The starting design is a 68-residue minibinder whose two helices lie against a nucleotidyltransferase domain-containing protein from Synechococcus.

Target sequence: MSQDIAYKKSNKITPWAVTEAKIAQVLERLLLDGSSAKIIIFGSAVRGELQFANDLDLMVIEKNISNRYQEIIRLRKLLSDVLIPIDLVVTTEESFSERSLIPGTIEYQAALQGRVLYEAS

Starting binder sequence: MELIKEFIRAIRYFLRKIIALFIKLIDALGGDDEDSREIRQVLIEEIELDVEKIIRMLREFRRQEKEQ

Backbone model:
């Protein structure tokens, strides 16, 4: 038990490692913001062990987006103090429901292999 | 785990993203319409945010190095 903990602790020491604690920080900021209808992480962080992920692939799904480019900037600023690389995708519920059924899209990957962190009821 | 190796890996990834953003910005230089100008402004802002995060990561790396 204690010897195995030492190996896991070394991975948790780096402030830029993709860890469950960092994922929790991202979720906390997005929930305080209140704009998210659904939040999904996907990619290498979900399929493999977190210690091998180079970044966090993050999809934020909102009910409405007036300007997608400005929303990406707004959310990136919101997450700026979480010191990991975040690949942010912002989309609408309508676009996600349509595109998640189309193989080859980022939405399809997120729906098939992603981990849902939050979904508004 | 070696602190500097993990730091370099994270920085290398950010630099690749910044280079990709610069390429998109260069491709957008040909347009004079309002949409092209907005896209260029957004790309500049994304680059600035990535650079700012690199600076924060460097400060944290130095802090961790002092604790070693």
């Amino acid at each position: 038990m204690s010897q195995d903990i030492a190996y896991k602790k070394s991975n948790k020491i780096t402030p830029w490692a993709v860890t469950e604690a960092k994922i929790a920080q991202v979720l906390e900021r997005l929930l305080l913001d209140g704009s998210s209808a659904k939040i999904i992480i996907f990619g290498s962080a979900v399929r493999g062990e977190l210690q091998f992920a180079n970044d966090l692939d993050l999809m934020v799904i909102e009910k409405n987006i007036s300007n997608r480019y400005q929303e990406i900037i707004r959310l990136r600023k919101l997450l700026s103090d979480v010191l990991i690389p975040i690949d942010l995708v912002v989309t609408t519920e309508e676009s996600f429901s349509e595109r998640s059924l189309i193989p080859g899209t980022i939405e399809y990957q997120a729906a098939l292999q992603g981990r849902v962190l939050y979904e508004a009821s | 785990m070696e602190l500097i190796k993990e730091f370099i890996r994270a920085i290398r990834y950010f630099l690749r993203k910044i280079i990709a953003l610069f390429i998109k910005l260069i491709d957008a230089l040909g347009g004079d319409d309002e949409d092209s100008r907005e896209i260029r402004q957004v790309l500049i802002e994304e680059i600035e945010l990535d650079v700012e995060k690199i600076i924060r990561m460097l400060r944290e790396f130095r802090r961790q190095e002092k604790e070693q």

Structures and binding effects alike are computed, with outcomes judged from how well each modelled interface scores rather than from measurement.

The binder's first helix meets target loop residues, including Thr14, Trp16, Asn54 and Pro85. Its second helix runs along the target helix bearing Tyr69, Ile73, Arg76 and Lys77, passes target Leu83, and ends by target Pro15 and Trp16. Mutations are always in the binder, and residues belong to the binder unless marked as the target's.

## Candidate 1

With p.Glu46Arg, p.Lys53Arg and p.Gln64Leu, the design is predicted to bind worse than the start. Glu46 forms a salt bridge with target Arg76, Lys53 hydrogen-bonds to the backbone of target Val82 and Ile84, and Gln64 rests on target Pro15. The mutant cannot be placed reliably, so repulsion between Arg46 and target Arg76 is only a possible cause.

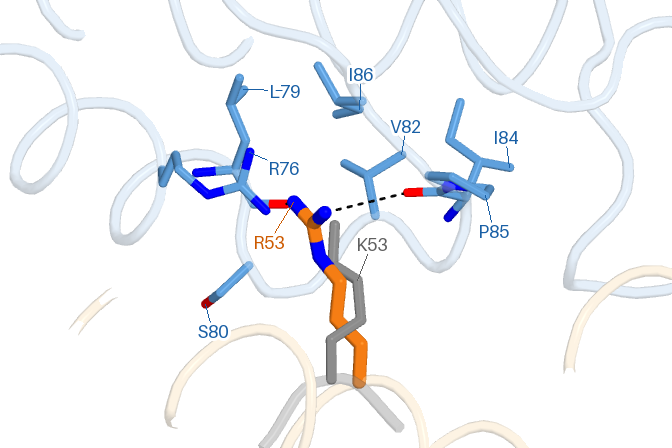
p.Lys53Arg near target Ser80, Val82 and Ile84, with the old side chain gray, the new one orange and target residues blue. Each close-up shows one of several predicted models, with close polar atoms joined by dashes; only those that persist from model to model count as bonds in the text.

## Candidate 2

The combination of p.Leu3Phe, p.Asp50Gly and p.Phe61Met comes out behind in the prediction. Leu3 and Phe61 originally touch target Trp16, and Asp50 pairs with target Arg76. Glycine removes that charge and tends to weaken helices, but without a dependable pose the cause stays open.

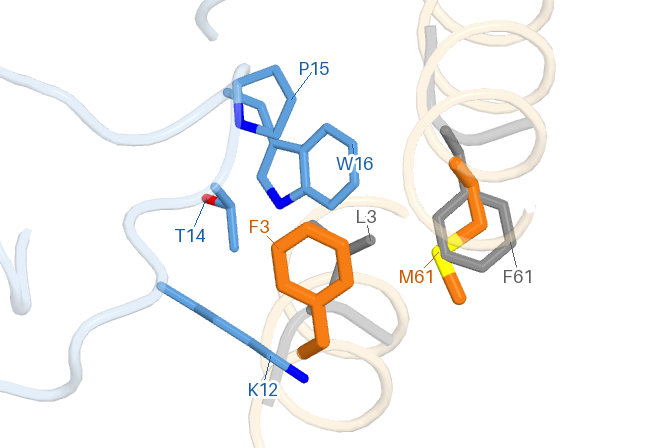
p.Leu3Phe and p.Phe61Met near target Thr14, Pro15 and Trp16.

## Candidate 3

Introducing p.Phe7Tyr, p.Ala10Ser and p.Phe14His gives a large predicted loss. Phe7 and Ala10 lie against target Trp16, and Phe14 against target Ile84 and Pro85. All three replacements add polarity to a hydrophobic face, a likely cost, though the mutant's placement is uncertain.

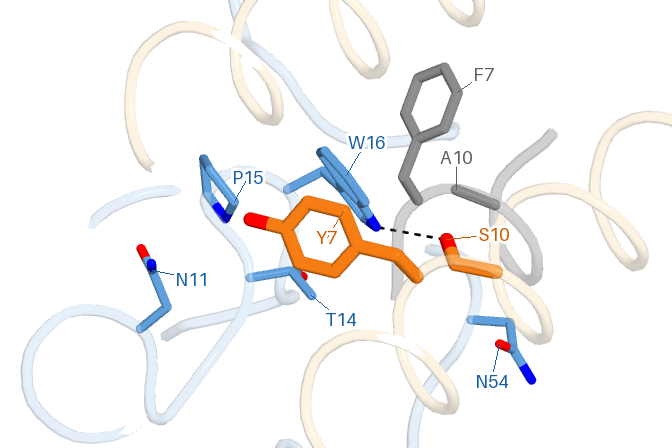
p.Phe7Tyr and p.Ala10Ser near target Pro15 and Trp16.

## Candidate 4

Together, p.Glu6Pro, p.Glu38Lys and p.Phe61Leu are predicted to be harmless, with no real gain. Pro6 still touches target Thr14 but lacks Glu6's backbone hydrogen bond to target Trp16. Lys38 gives up a hydrogen bond to target Asn67, and the smaller Leu61 only grazes target Trp16. These contacts appear dispensable here, and the start remains the best design so far.

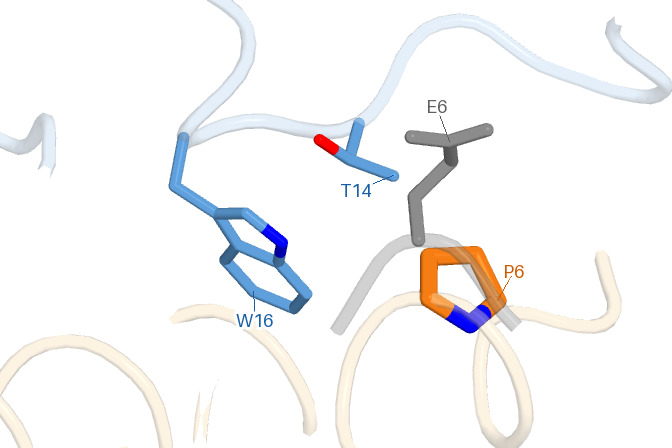
p.Glu6Pro near target Thr14 and Trp16.

## Candidate 5

The mutations p.Glu2Gln, p.Arg12Lys and p.Lys53Phe are expected to enhance affinity greatly. In the second helix, Phe53 exchanges lysine's backbone hydrogen bonds for packing against target Trp16, Leu83, Ile84 and Pro85. An aromatic ring suits this nonpolar patch and avoids the cost of burying a charge. Gln2 only brushes the target and Lys12 makes no lasting contact, so Phe53 is the likeliest contributor, although it is not tested alone. All three carry forward.

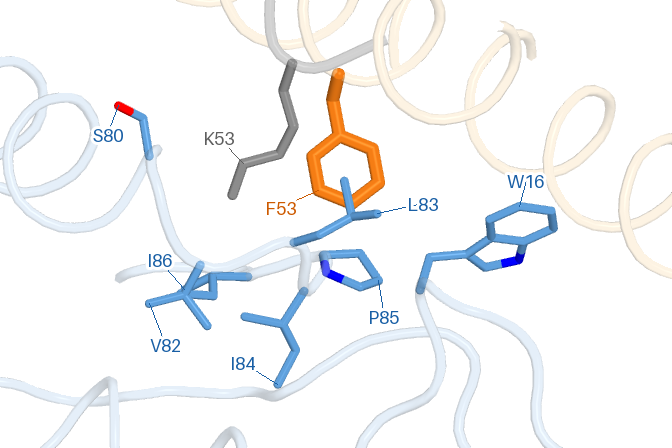
p.Lys53Phe near target Trp16, Leu83, Ile84 and Pro85.

## Candidate 6

Adding p.Glu45Met, p.Arg56Gly and p.Glu60Asp leaves the design far behind the best design so far in the prediction. Glu45 had paired with target Lys77, while Arg56 and Glu60 both lay against target Leu83. No trustworthy pose emerges, but removing a salt bridge partner and shortening two packing side chains could each contribute.

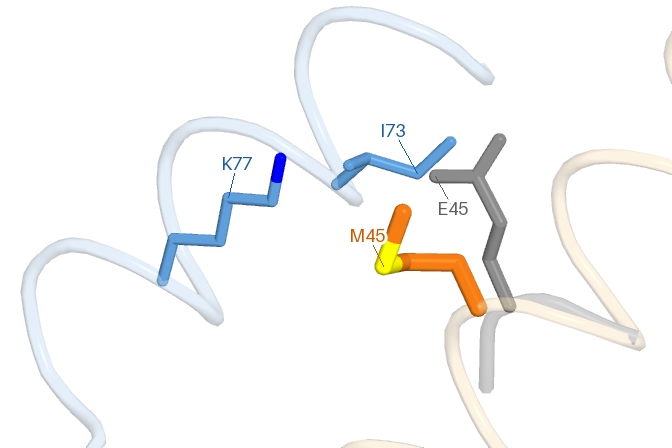
p.Glu45Met near target Ile73 and Lys77.

## Candidate 7

The pair p.Tyr13Asn and p.Arg56Met brings a predicted gain. Asn13 gives up tyrosine's contacts with target Asn54 and Asp55. Met56 loses arginine's hydrogen bond to the backbone of target Ser80 but keeps the packing on target Asp81 and Leu83. An uncharged, flexible chain may suit the surface of that leucine, though the lost contacts do not themselves explain the gain. Both mutations are kept.

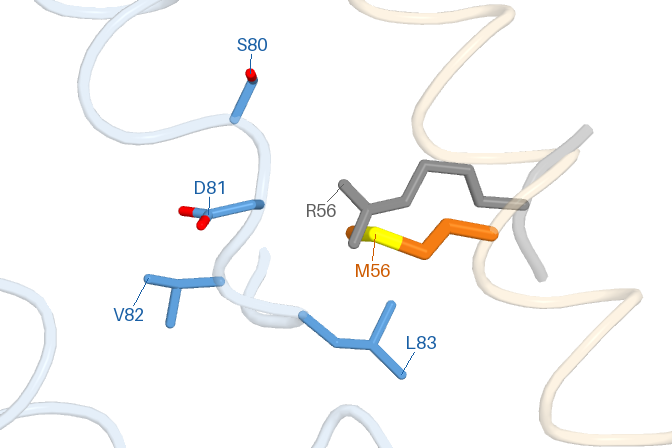
p.Arg56Met near target Ser80, Asp81 and Leu83.

## Candidate 8

With p.Glu38Asn, p.Val42Leu and p.Gln64Glu, the design is predicted to bind better. Leu42 retains valine's contacts with target Tyr69 and Ile73 and also reaches target Gln70. Nearby, Leu43 and Glu46 now meet target Tyr69, the latter with a hydrogen bond. Asn38 only skims target Asn67, where Glu38 made a hydrogen bond, and Glu64 stays on target Pro15. Closer packing along the target helix plausibly accounts for the gain, and all three join the best design so far.

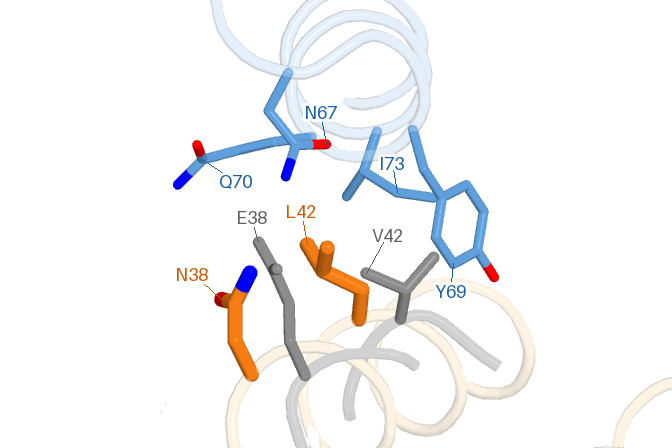
p.Val42Leu and p.Glu38Asn near target Asn67, Tyr69, Gln70 and Ile73.

## Candidate 9

Combining p.Leu49Asp and p.Met56Arg is predicted to be very harmful. Leu49 spans target Ile73, Arg76 and Lys77, whereas Asp49 offers only a salt bridge to target Arg76. Arg56 hydrogen-bonds to the backbone of target Ser80 and Asp81, but the recently gained contacts of Leu43 and Glu46 with target Tyr69 weaken. The new polar bonds seem a poor trade for that packing.

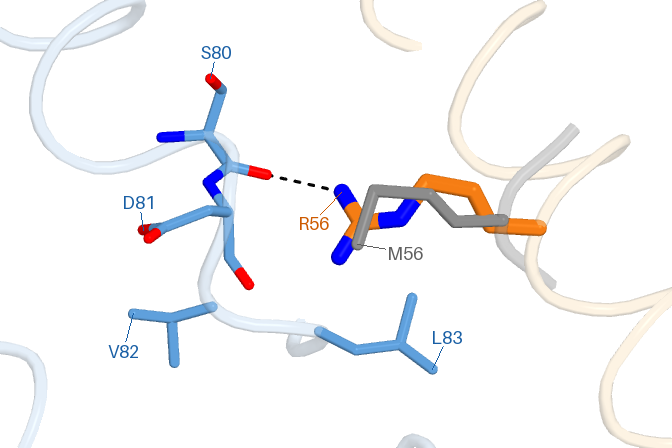
p.Met56Arg near target Ser80, Asp81 and Leu83.

## Candidate 10

A large predicted loss follows p.Ile39Lys and p.Met56Arg. Position 39 makes only glancing contact with target Tyr69 as either residue. Arg56 again bonds to the target backbone, while target Tyr69 again loses Leu43 and its hydrogen bond from Glu46. The repetition casts suspicion on Arg56, though Lys39 may share the responsibility.

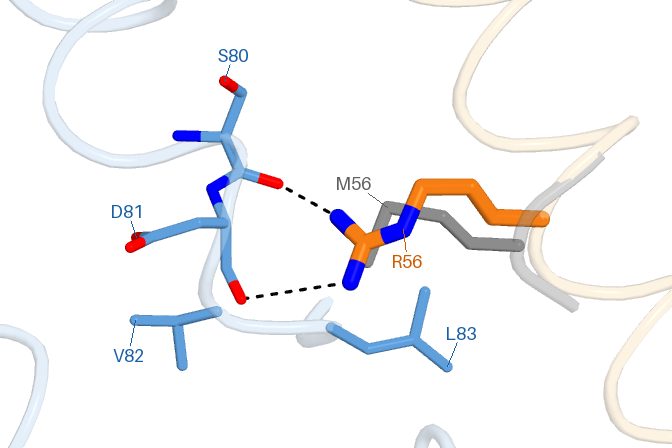
p.Met56Arg beside target Ser80, Asp81, Val82 and Leu83.

## Candidate 11

The set p.Glu45Ser, p.Glu46Lys and p.Met57Leu is expected to reduce affinity sharply. Ser45 touches target Ile73 but cannot keep the salt bridge to target Lys77. Lys46 loses glutamate's bonds to target Tyr69 and Arg76 and hardly reaches the latter. Leu57 still packs against target Trp16, so the likelier problem is the removal of two acids facing a basic stretch of helix.

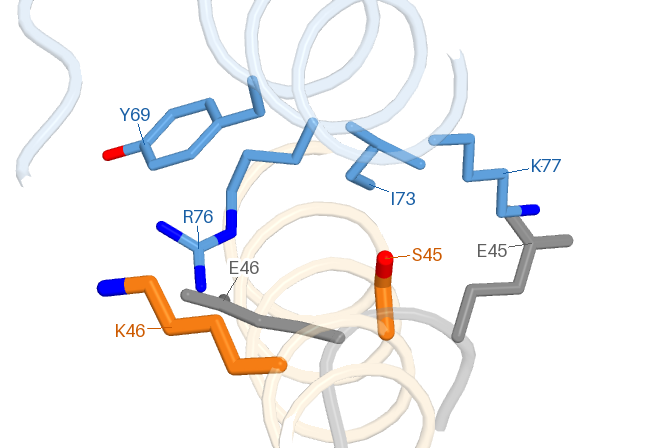
p.Glu46Lys and p.Glu45Ser near target Tyr69, Ile73, Arg76 and Lys77.

## Candidate 12

With p.Gln41Glu and p.Leu49Asp, the design is predicted to bind much worse. Position 41, previously free of steady contacts, now hydrogen-bonds to target Gln70 and touches target Ile73. Asp49 again trades broad packing for a salt bridge with target Arg76, and the binder shifts. This second loss, with Met56 intact, suggests that position 49 needs its hydrophobic bulk.

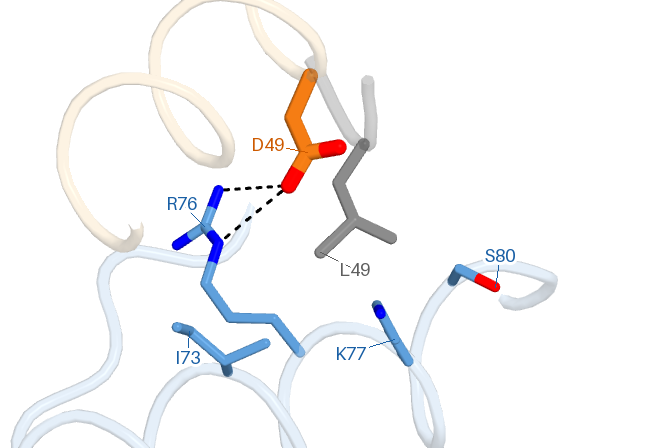
p.Leu49Asp near target Ile73, Arg76 and Lys77.

## Candidate 13

The prediction puts p.Glu6Leu, p.Asn38Gln and p.Glu46Lys far behind. Glu6 had touched target Thr14 and Asn38 was marginal, whereas Glu46 engaged target Tyr69, Ile73 and Arg76. The charge reversal is the natural suspect, but the modelled complex is too uncertain to show new contacts.

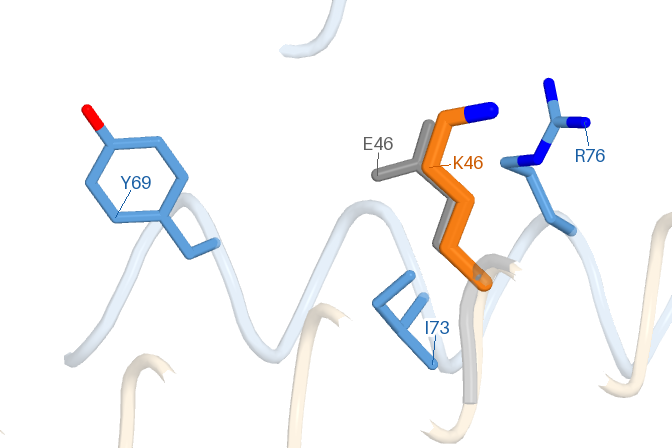
p.Glu46Lys near target Tyr69, Ile73 and Arg76.

## Candidate 14

Making p.Met1Leu, p.Lys5Leu and p.Glu46Ser is predicted to be strongly harmful. Positions 1 and 5 have no stable target contact before or after. Ser46 hydrogen-bonds to target Arg76 but loses the salt bridge and the contacts with target Tyr69 and Ile73. Since serine adds no positive charge, glutamate's own charge and reach appear to matter.

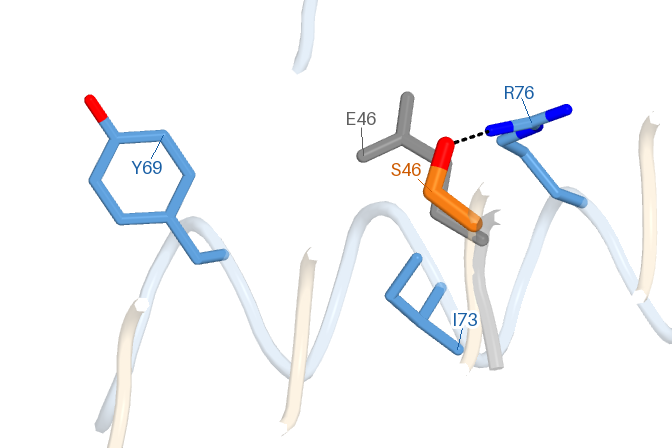
p.Glu46Ser near target Tyr69, Ile73 and Arg76.

## Candidate 15

For p.Leu43Tyr, p.Asp50Asn and p.Met57Leu, the result is a steep predicted loss. Tyr43 does not keep leucine's contact with target Tyr69, and neutral Asn50 loses the salt bridge to target Arg76. Leu57 remains on target Trp16, which points toward the other two mutations without separating them.

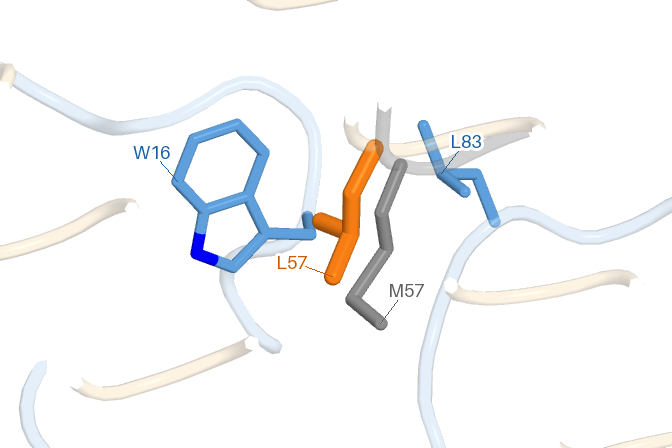
p.Met57Leu near target Trp16 and Leu83.

## Candidate 16

Together, p.Glu6Lys, p.Asn38Asp and p.Asp50Asn are expected to reduce affinity substantially. Lys6 still meets target Thr14, and Asp38 loses only a faint contact with target Asn67. Asn50 just grazes target Arg76. Because asparagine is close to aspartate in shape, the missing charge is a reasonable explanation.

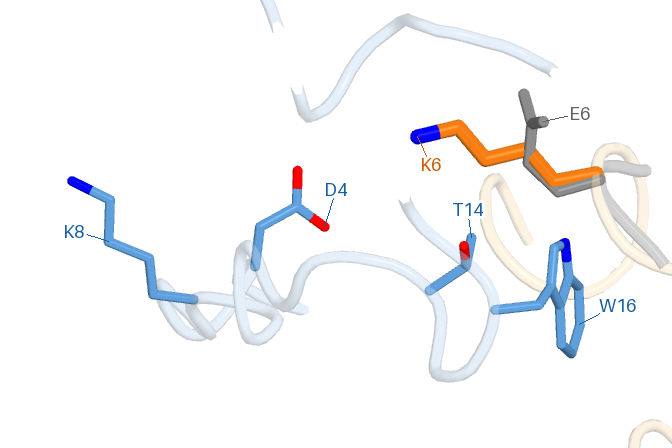
p.Glu6Lys near target Lys8, Thr14 and Trp16.

## Candidate 17

The pairing of p.Glu46Lys and p.Met56Arg comes out far behind in the prediction. Lys46 lies against target Arg76, putting like charges where a salt bridge was, and leaves target Tyr69 and Ile73. Arg56 restores its hydrogen bonds to the target backbone, which evidently do not rescue the design. Both mutations appear in earlier losses, and their shares cannot be separated.

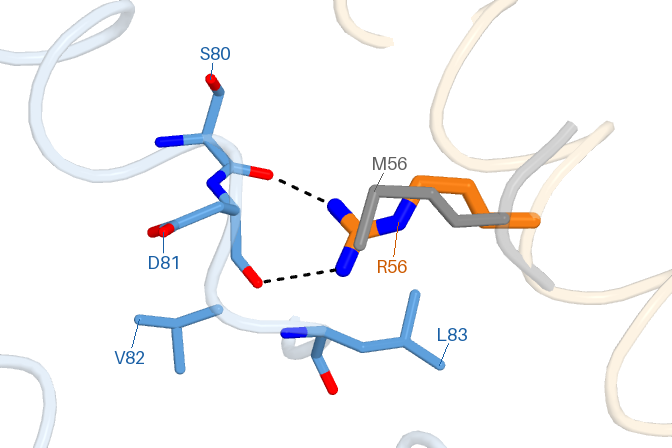
p.Met56Arg next to target Ser80, Asp81 and Leu83.

## The best design overall

Candidate 8 has a confidently modelled interface and is predicted to bind far better than the start. It carries p.Glu2Gln, p.Arg12Lys, p.Tyr13Asn, p.Glu38Asn, p.Val42Leu, p.Lys53Phe, p.Arg56Met and p.Gln64Glu.

Final binder sequence: MQLIKEFIRAIKNFLRKIIALFIKLIDALGGDDEDSRNIRQLLIEEIELDVEFIIMMLREFRREEKEQ

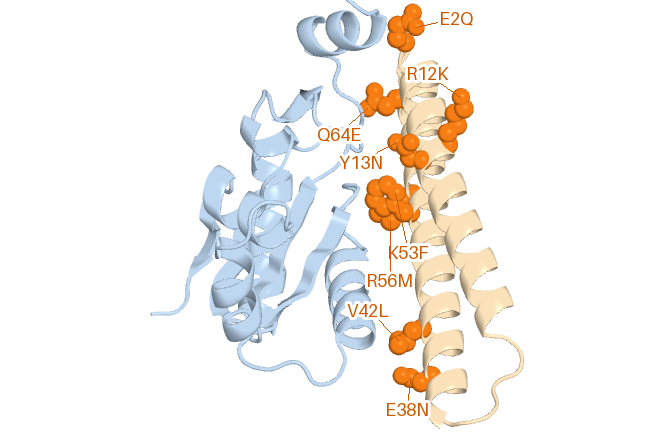
The whole final complex, with the target pale blue, the binder pale orange and side chains that differ from the start as orange spheres.

## What this target wants

Every candidate changes several residues, so preferences at single positions are inferences. Around the target's Trp16 and its Leu83 to Pro85 loop, the predictions favor hydrophobic side chains: an aromatic Phe53, an uncharged Met56, and nonpolar Phe7, Ala10 and Phe14. Lys17 adds a salt bridge to target Asp87 alongside them.

Along the target helix, they favor leucines at 42, 43 and 49 covering target Tyr69 and Ile73, together with acids facing the basic residues. Glu46 and Asp50 pair with target Arg76, and Glu45 with target Lys77.

The predictions argue against neutralizing or reversing those acids, putting aspartate at 49, returning arginine to 56, or making the first helix's hydrophobic face polar. Here, extra hydrogen bonds and salt bridges are not predicted to compensate for lost hydrophobic packing.